Side-chain recognition between an antibody and a copper chaperone

The antibody covered a mostly helical surface of its target, together with the loops bordering it. The target was a copper chaperone from Xylophilus ampelinus, possibly a single domain of the full protein, and the binder was an Fv made of heavy and light variable domains.

Target sequence: MSARAARAGGPVSPFFREVSMRQKFEVSGMSCAHCSQAVQDAVQAIDPQAQVTVDLPTGQVDVLSEHPRESLRLAIENAGYRAA

Starting design: VH: EVQLQESGPSLVKPSQTLSLTCSVTGDSIDADALSWIRKFPGNKLEYMGYIFRDGDTVYHPSLKSRISITRDTSKNQHYLQLSSVTTEDTATYYCANGGFEYWGEGTLVTVSA VL: DIVLTQSPATLSVTPGDSVSLSCRASQSVLINLHWYQQKSHESPRLLIKYASTRMSGIPSRFSGSGSGTDFTLSINSVETEDFGMYFCQQVDPPSMTFGGGTKLEIK

In silico complex, binder last:
């Protein structure tokens, strides 16, 4: 159906995109034991089903989510951590 | 749970520097990163700037030449300085955490000769 | 630089009515939009994060929807404590911006 995106019961976006599964961020400012949980909580406020892996020594954060990358990045920055 | 409270002078003269303190009580990790927001007469809200957990700051471009946001983590306090104020800076000033779940009560600052 | 336009500026209703408040962005903000309530002499209260995620403790009669440029806050069966100002906010630093607000008042 050529108009599927306009008629689907809950399209993810106006684009016909493949689902983005893994998104990687370089996150700075994570210097404490609570930082991993704070980042996870921030992302899961957008997507409660997101899977978040935080590597504190490198600052790498991997997120499995269907949500737009920029929304996930802003969630991390609103928790107080620079994210790229 | 975090509580935020703004304090500082309620009256500032034009050309002076407005200096405010946001005091944090409760779990300080939720307020290591903090925003300042102001509400003008007429219910217009303006975001002023943000300090990240590492101390980096981002300021609204219209204020960048006049604003400074700093903090003292040993006192659980954040500070706003806004230089060269005019009567157009009269507003209620708020601090809020990075996720905007917690806001201070606000403090009205009047800029008047 | 993103302008948020809220409409209507004032909405006069009777308790029990259901209402929708509009926020339109001058360019896409994806889902990066929050909704606040502010009553007289109070600080803003975060109702909805990221277009549609209701904050803990916010009654289920509040809901948010939309993405991109068009966003709606809906209140099913307005209660007397709901009267006050409502603001939308786009949340991309450094240029986070607020809408001009909608006043919800008793008819």
């Amino acid at each position: 159906m050529s108009a599927r995106a306009a008629r689907a019961g809950g399209p993810v976006s106006p684009f016909f995109r493949e689902v983005s599964m893994r998104q990687k961020f370089e996150v700075s400012g994570m210097s404490c034991a609570h930082c991993s949980q704070a980042v996870q909580d921030a992302v899961q406020a957008i997507d409660p089903q997101a899977q978040v892996t935080v590597d504190l020594p490198t600052g790498q954060v991997d997120v499995l989510s269907e949500h737009p990358r920029e929304s996930l990045r802003l969630a991390i920055e609103n928790a107080g951590y620079r994210a790229a | 749970e975090v509580q935020l409270q703004e304090s500082g002078p309620s009256l500032v003269k034009p050309s002076q520097t407005l200096s405010l303190t946001c005091s944090v009580t409760g779990d300080s990790i939720d307020a290591d990163a903090l925003s300042w927001i102001r509400k003008f007469p007429g219910n217009k809200l303006e975001y002023m700037g943000y300090i990240f957990r590492d101390g980096d700051t981002v300021y609204h471009p219209s204020l960048k030449s006049r604003i400074s946001i700093t903090r003292d983590t040993s006192k659980n306090q954040h500070y706003l300085q806004l230089s060269s104020v005019t009567t157009e800076d009269t507003a209620t000033y708020y601090c809020a955490n990075g996720g905007f779940e917690y806001w201070g009560e606000g403090t009205l600052v009047t800029v008047s000769a | 630089d993103i302008v948020l336009t809220q409409s209507p500026a004032t909405l006069s209703v009777t308790p029990g009515d259901s209402v929708s408040l509009s926020c339109r962005a001058s360019q896409s903000v994806l889902i990066n939009l929050h909704w606040y309530q502010q009553k007289s002499h109070e600080s803003p209260r975060l109702l909805i994060k990221y277009a549609s995620t209701r904050m803990s403790g916010i009654p289920s009669r509040f809901s948010g929807s939309g993405s991109g440029t068009d966003f709606t806050l809906s209140i099913n069966s307005v209660e007397t404590e709901d009267f006050g100002m409502y603001f939308c906010q786009q949340v991309d630093p450094p240029s986070m911006t607020f809408g001009g607000g909608t006043k919800l008042e008793i008819k």

All structures and binding effects described here were predicted by computation, and none was measured in a laboratory. Numbering runs sequentially along each chain and follows no antibody scheme. Binder residues are marked heavy or light, and the others belong to the target.

At the outset, the heavy chain lay mainly against the target segment from Glu77 to Arg82, where a helix gives way to a loop. The light chain faced the preceding stretch, from Glu70 to Asn78, and nearby Ile46. Each candidate was made from the working design, the best so far, and compared with it.

The first candidate changed heavy tyrosine 50 to histidine and was inferior by the score. The tyrosine, in CDR-H2, had formed hydrogen bonds with the target backbone at Glu77, Asn78 and Gly80. With histidine, the complex could not be modelled reliably. Histidine can also form hydrogen bonds, but it is shorter and probably could not reach the same backbone groups.

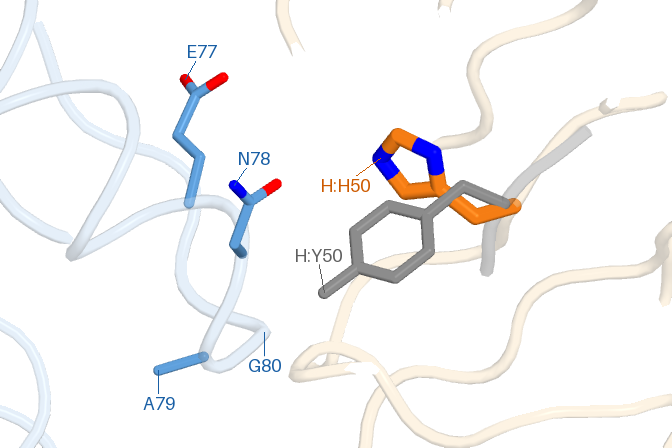
Heavy tyrosine 50 to histidine beside target Glu77 to Gly80, with the old side chain gray, the new one orange and target residues blue. Each close-up shows one of several predicted models, with close polar atoms joined by dashes; only those that persist from model to model count as bonds in the text.

Changing light tyrosine 50 to leucine was expected to reduce affinity sharply. This CDR-L2 tyrosine had rested on Ile46 and Ala75 and formed a hydrogen bond with Asn78. The leucine candidate had no dependable binding geometry. Leucine offers a greasy surface but neither a flat ring nor a hydroxyl, and either loss might have mattered.

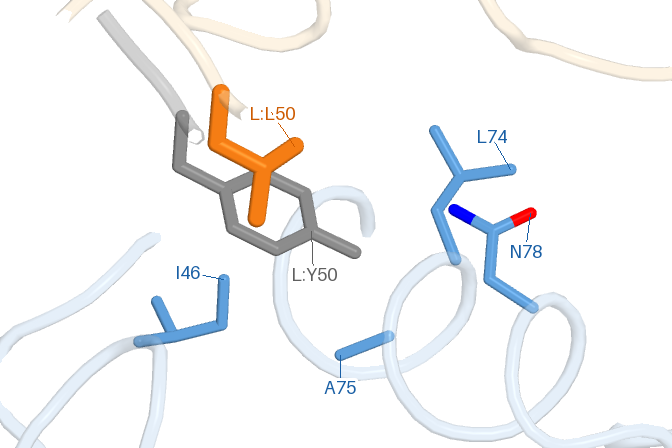
Light tyrosine 50 to leucine, with target Ile46, Leu74, Ala75 and Asn78.

A candidate combining heavy phenylalanine 52 to valine with light aspartate 92 to isoleucine was far inferior by the score. The CDR-H2 phenylalanine had spread across Glu77, Gly80, Tyr81 and Arg82. The CDR-L3 aspartate had touched Leu74 and formed a salt bridge with Arg73, although it lay near the like charge of Glu70. No trustworthy complex emerged, and the loss could not be divided between the missing ring and the missing charge.

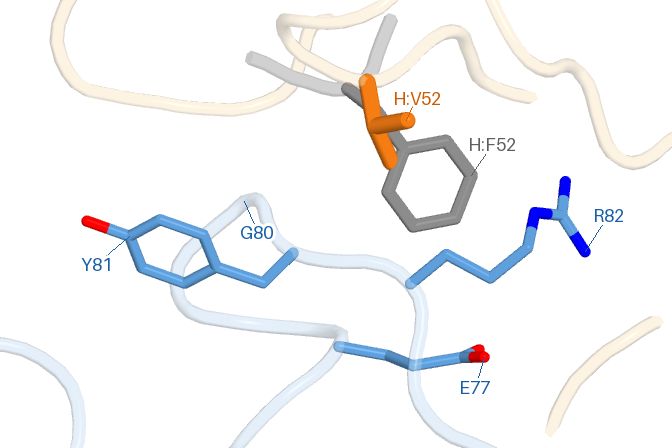
Heavy phenylalanine 52 to valine, with target Glu77, Gly80, Tyr81 and Arg82.

The replacement of light proline 93 with valine was expected to enhance affinity greatly, and this candidate became the working design. Both residues, in CDR-L3, only grazed Leu74, and the differences appeared elsewhere. Light Leu30 gained contact with Pro68, light Ile31 with His67, and heavy Tyr50 with Gly80. Light Asn32 left Leu74, while light Tyr50 lost Ala75 and its hydrogen bond to Asn78. Removing proline's backbone constraint may have let the light chain settle differently, since direct contact did not explain the gain.

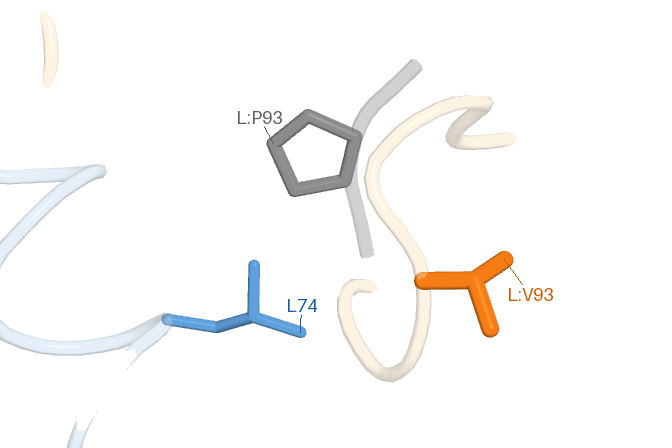
Light proline 93 to valine near target Leu74, with the old binder laid onto the new pose.

Light tyrosine 50 to phenylalanine gave a candidate far inferior by the score. The tyrosine now lay on Ala45 and Ile46, whereas phenylalanine lay on Ile46 and Ala75. Light Ile31 moved from His67 to Ser71, light Asn32 regained Leu74, light Thr53 bonded to the Ala45 backbone, and heavy Tyr50 lost its packing on Gly80. These exchanges did not readily account for so large a penalty, but a ring without the hydroxyl was evidently insufficient.

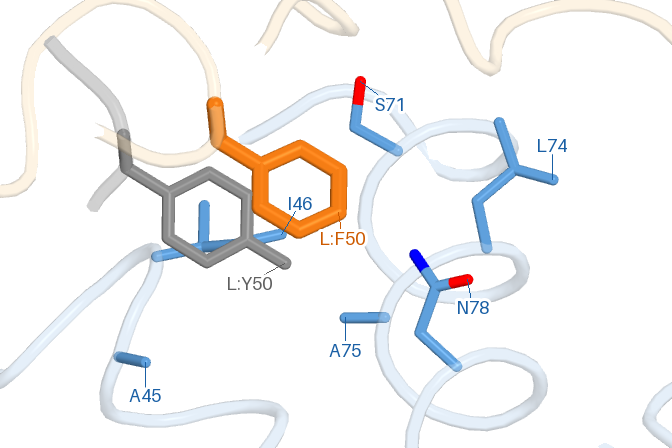
Light tyrosine 50 to phenylalanine, with target Ala45, Ile46, Ser71, Leu74, Ala75 and Asn78.

With light asparagine 32 changed to leucine, predicted affinity was essentially unchanged. This CDR-L1 position traded a hydrogen bond to Ser71 for packing against Ser71 and Leu74. Light Tyr50 also regained Ala75, and light Ile31 lost His67. The mixed polar and greasy surface seemed to accept either chemistry, and the working design kept asparagine.

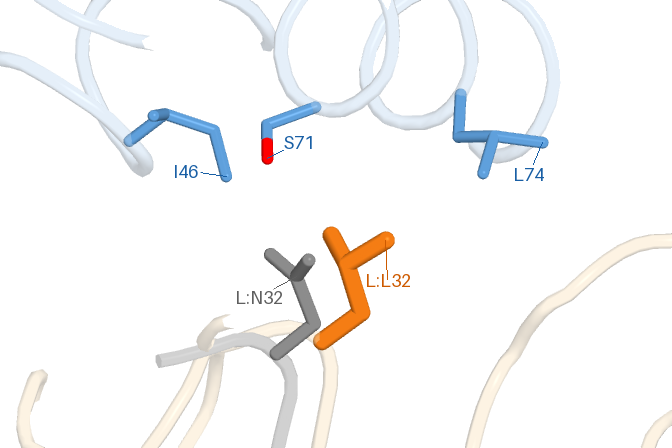
Light asparagine 32 to leucine, with target Ile46, Ser71 and Leu74.

Heavy phenylalanine 52 to asparagine, together with light tyrosine 50 to methionine, was expected to reduce affinity severely. The pair removed one ring from the Glu77 to Arg82 segment and another from Ala45 and Ile46, and no convincing complex was obtained. A small amide and a flexible thioether were probably poor substitutes for broad, rigid surfaces, though their separate effects were unknown.

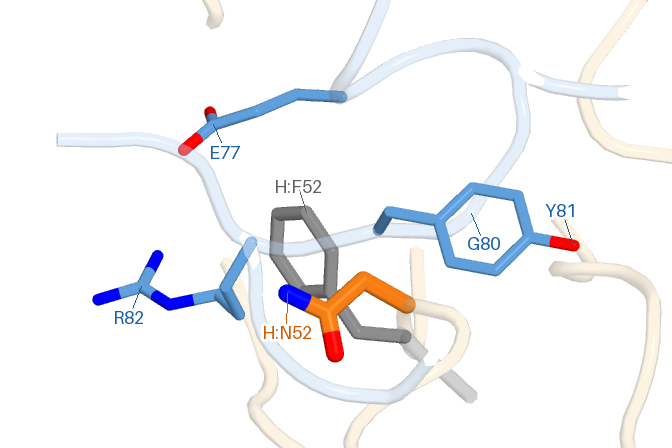
Heavy phenylalanine 52 to asparagine, laid onto the earlier design's pose, with target Glu77, Gly80, Tyr81 and Arg82.

The next candidate paired heavy aspartate 54 to glutamate with heavy glycine 99 to methionine. It was superior by the score, and both replacements entered the working design. In CDR-H2, glutamate preserved the aspartate's hydrogen bond to Ser28. In CDR-H3, methionine kept the glycine's backbone hydrogen bond with Asn78 and added packing on Ala79, although heavy Tyr50 no longer packed against Gly80. Covering the small, nonpolar alanine was a plausible benefit, but neither replacement was tested alone.

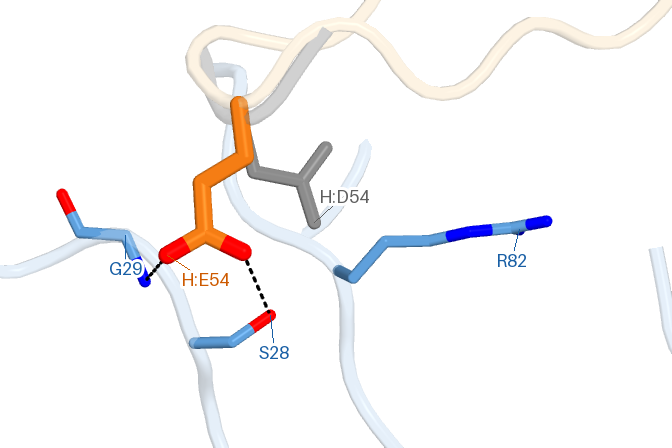
Heavy aspartate 54 to glutamate, with target Ser28, Gly29 and Arg82.

Changing only heavy phenylalanine 52 to serine was expected to reduce affinity greatly. The ring's contacts with Glu77, Gly80, Tyr81 and Arg82 gave way to an unreliable model. Here the position was isolated, and the result agreed with the candidates carrying valine and asparagine. Glycine leaves its backbone exposed, and a large flat side chain probably covered it and its neighbours as smaller ones could not.

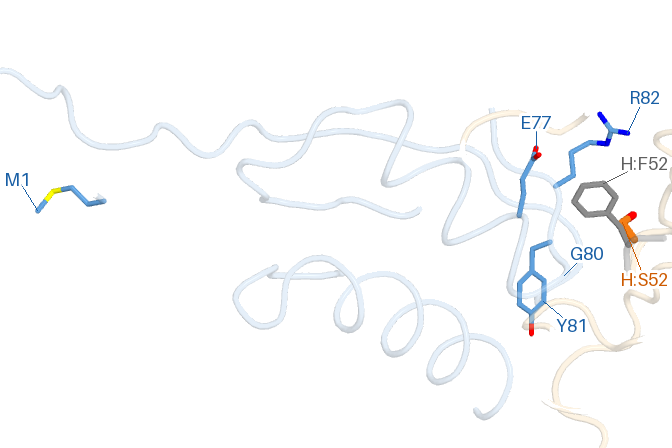
Heavy phenylalanine 52 to serine, with target Met1, Glu77, Gly80, Tyr81 and Arg82.

Heavy isoleucine 29 to threonine left the score about level. In the working design this CDR-H1 isoleucine only brushed Cys32, and threonine made no lasting contact. A residue at the rim apparently had little to lose by becoming smaller and more polar. Isoleucine was retained.

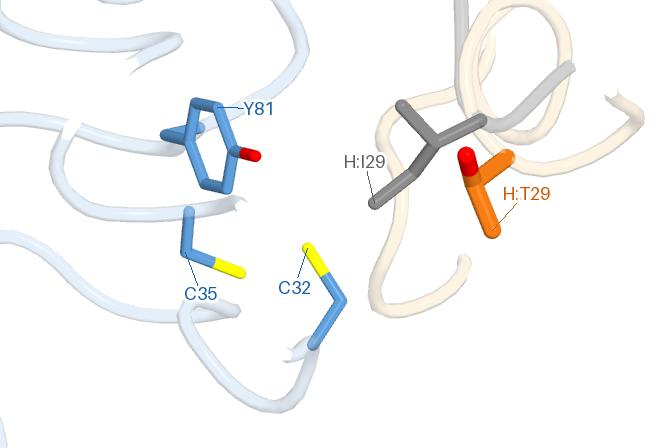
Heavy isoleucine 29 to threonine, with target Cys32, Cys35 and Tyr81.

Light proline 94 to serine was expected to enhance affinity and was carried into the working design. The CDR-L3 proline had packed against Leu74, whereas serine had no persistent contact with the target. Elsewhere, heavy Met99 gained packing on Asn78 and light Leu30 on Glu70 and Ser71, while light Ile31 lost His67. As at the neighbouring position, removing a proline may have relaxed the loop and helped other residues fit, outweighing the contact given up.

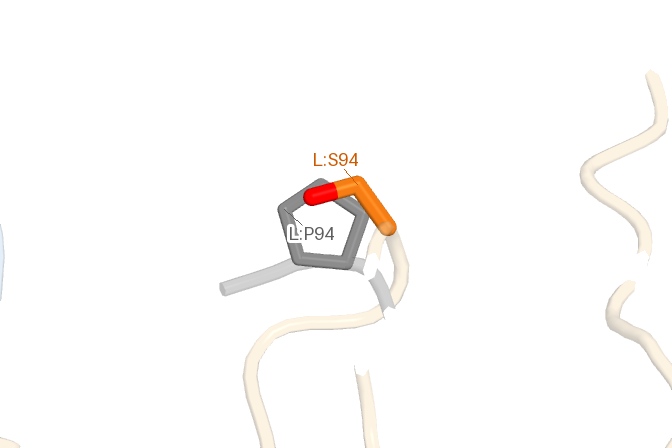
Light proline 94 to serine, with the old binder laid onto the new pose and no target residue close enough to be drawn.

Heavy tyrosine 50 to histidine, tried again in this background, was far inferior by the score. Histidine made only marginal contact with Glu77 in place of the tyrosine's hydrogen bonds to the backbone of Glu77, Asn78 and Gly80. Heavy Glu54 also lost its hydrogen bonds to Ser28 and Gly29, and light Leu30 left Ser71. The result supported the inference that this position needed tyrosine's reach.

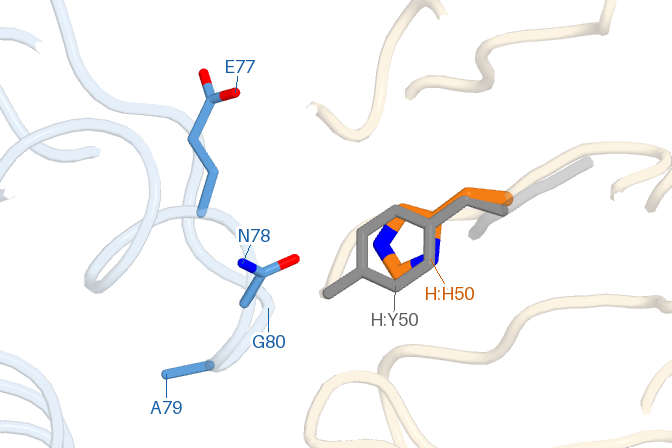
Heavy tyrosine 50 to histidine, with target Glu77, Asn78, Ala79 and Gly80.

A candidate with heavy glutamate 54 to aspartate and light asparagine 32 to leucine was comparable by the score, and the working design stood. Glutamate had packed against and hydrogen-bonded to both Ser28 and Gly29, which the shorter aspartate scarcely reached. Leucine kept the asparagine's packing on Ser71 and Leu74 but lost its hydrogen bonds to Ser71, and light Val91 lost packing on Asn78. Unless the replacements offset each other, these polar contacts contributed little. That hinted, without proof, that heavy Met99 had supplied the earlier paired gain.

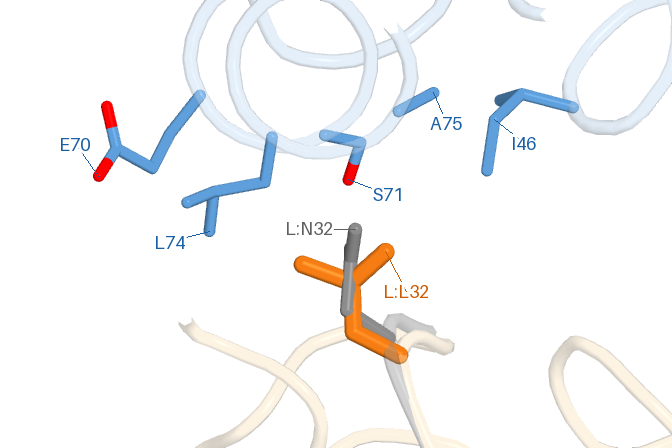
Light asparagine 32 to leucine, with target Ile46, Glu70, Ser71, Leu74 and Ala75.

Changing heavy glycine 98 to histidine was expected to reduce affinity. The CDR-H3 glycine had lain just within reach of Asn78, and histidine packed on both Asn78 and Ala79. However, heavy Tyr50 lost its hydrogen bond to the Asn78 backbone, and heavy Glu54 lost packing on Ser28 and its bond to the Gly29 backbone. The added bulk seemed to displace more useful interactions than it supplied.

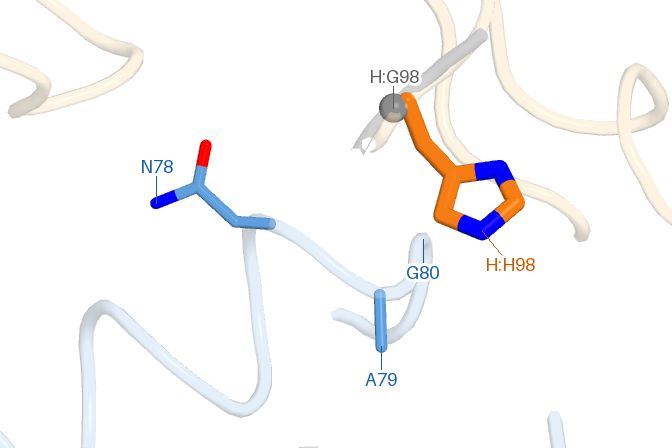
Heavy glycine 98 to histidine, with target Asn78, Ala79 and Gly80.

For light tyrosine 50 to glycine, the expected reduction in affinity was large. Packing on Ala45 and Ile46 vanished with the side chain. Light Leu30 and Asn32 each lost an interaction with Ser71, and heavy Met99 lost packing on Asn78. The tyrosine may therefore have steadied the wider interface, in a way that leucine and phenylalanine had also failed to reproduce.

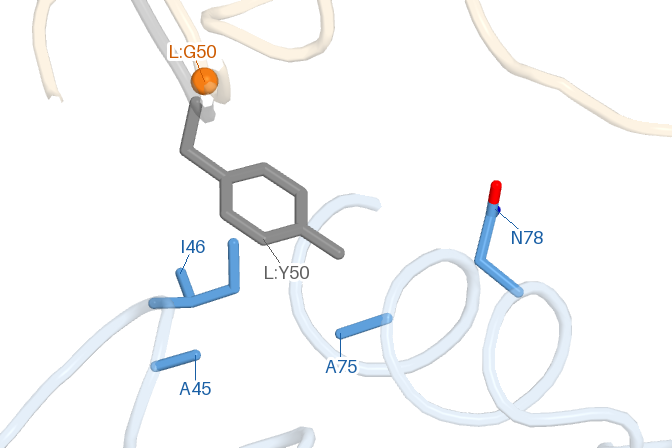
Light tyrosine 50 to glycine, with target Ala45, Ile46, Ala75 and Asn78.

Heavy alanine 33 to glutamine, combined with light threonine 53 to tyrosine, proved far inferior by the score. The CDR-H1 alanine had skimmed Gly80, and glutamine packed on Ala79 and Gly80. In CDR-L2, tyrosine touched Ala45 as lightly as threonine had. Heavy Glu54 lost its bond to the Gly29 backbone. Crowding was possible, but the contacts neither explained the size of the loss nor identified the replacement responsible.

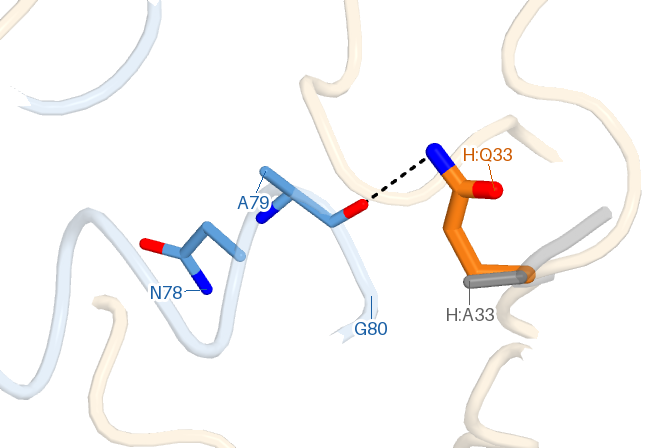
Heavy alanine 33 to glutamine, with target Asn78, Ala79 and Gly80.

Heavy arginine 53 to aspartate was expected to reduce affinity steeply. This CDR-H2 arginine had formed hydrogen bonds to the Ala79 backbone and to Tyr81, packed on Gly80 and Tyr81, and paired its own backbone with that of Gly80. With aspartate, the placement of the antibody was uncertain. Carbonyl oxygens at the end of a helix favor positively charged hydrogen-bond donors, so a short acid probably lacked both the reach and the right charge.

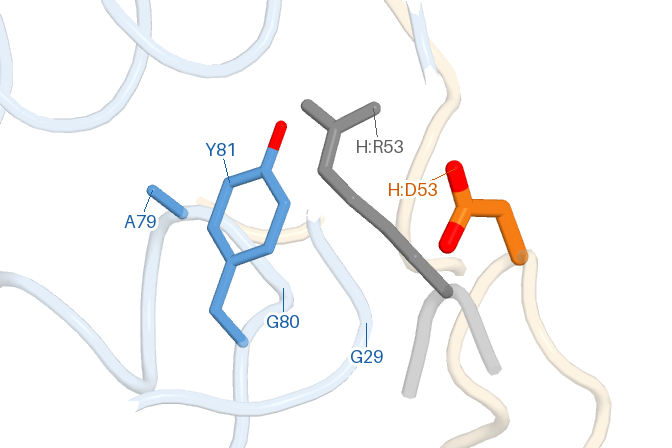
Heavy arginine 53 to aspartate, laid onto the earlier design's pose, with target Gly29, Ala79, Gly80 and Tyr81.

The best design overall carried heavy aspartate 54 to glutamate, heavy glycine 99 to methionine, light proline 93 to valine and light proline 94 to serine. It was far superior to the starting design by the score, and its interface was predicted with confidence.

Final design: VH: EVQLQESGPSLVKPSQTLSLTCSVTGDSIDADALSWIRKFPGNKLEYMGYIFREGDTVYHPSLKSRISITRDTSKNQHYLQLSSVTTEDTATYYCANGMFEYWGEGTLVTVSA VL: DIVLTQSPATLSVTPGDSVSLSCRASQSVLINLHWYQQKSHESPRLLIKYASTRMSGIPSRFSGSGSGTDFTLSINSVETEDFGMYFCQQVDVSSMTFGGGTKLEIK

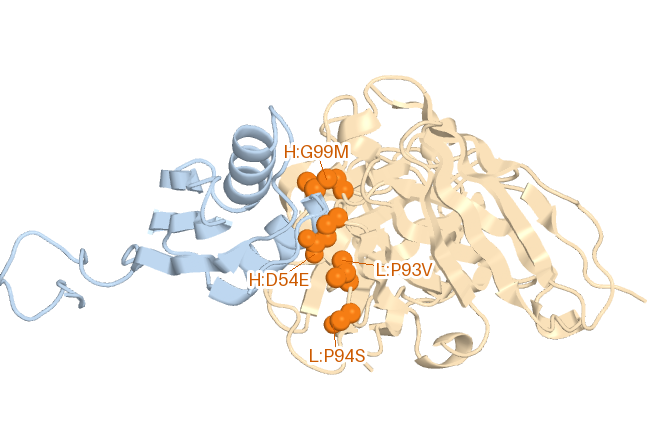
The whole final complex, with the target pale blue, the binder pale orange and side chains that differ from the start shown as orange spheres.

The predictions favored a binder anchored on the target's Glu77 to Arg82 segment, with a long hydroxyl-bearing ring at heavy 50, a broad aromatic side chain at heavy 52 and a long positive donor at heavy 53. Heavy Asp56 formed a salt bridge with Arg82 but was never varied. Methionine at heavy 99 appeared to suit Asn78 and Ala79, while the Ala45 and Ile46 patch favored tyrosine at light 50 over every alternative tried. Valine and serine were preferred to proline at light 93 and 94, and there was some latitude at heavy 29, light 32 and probably heavy 54. The changes to avoid, on these predictions, were shrinking the anchoring rings, removing the light Tyr50 hydroxyl, reversing the charge at heavy 53, adding bulk at heavy 98, and enlarging heavy 33 and light 53 together.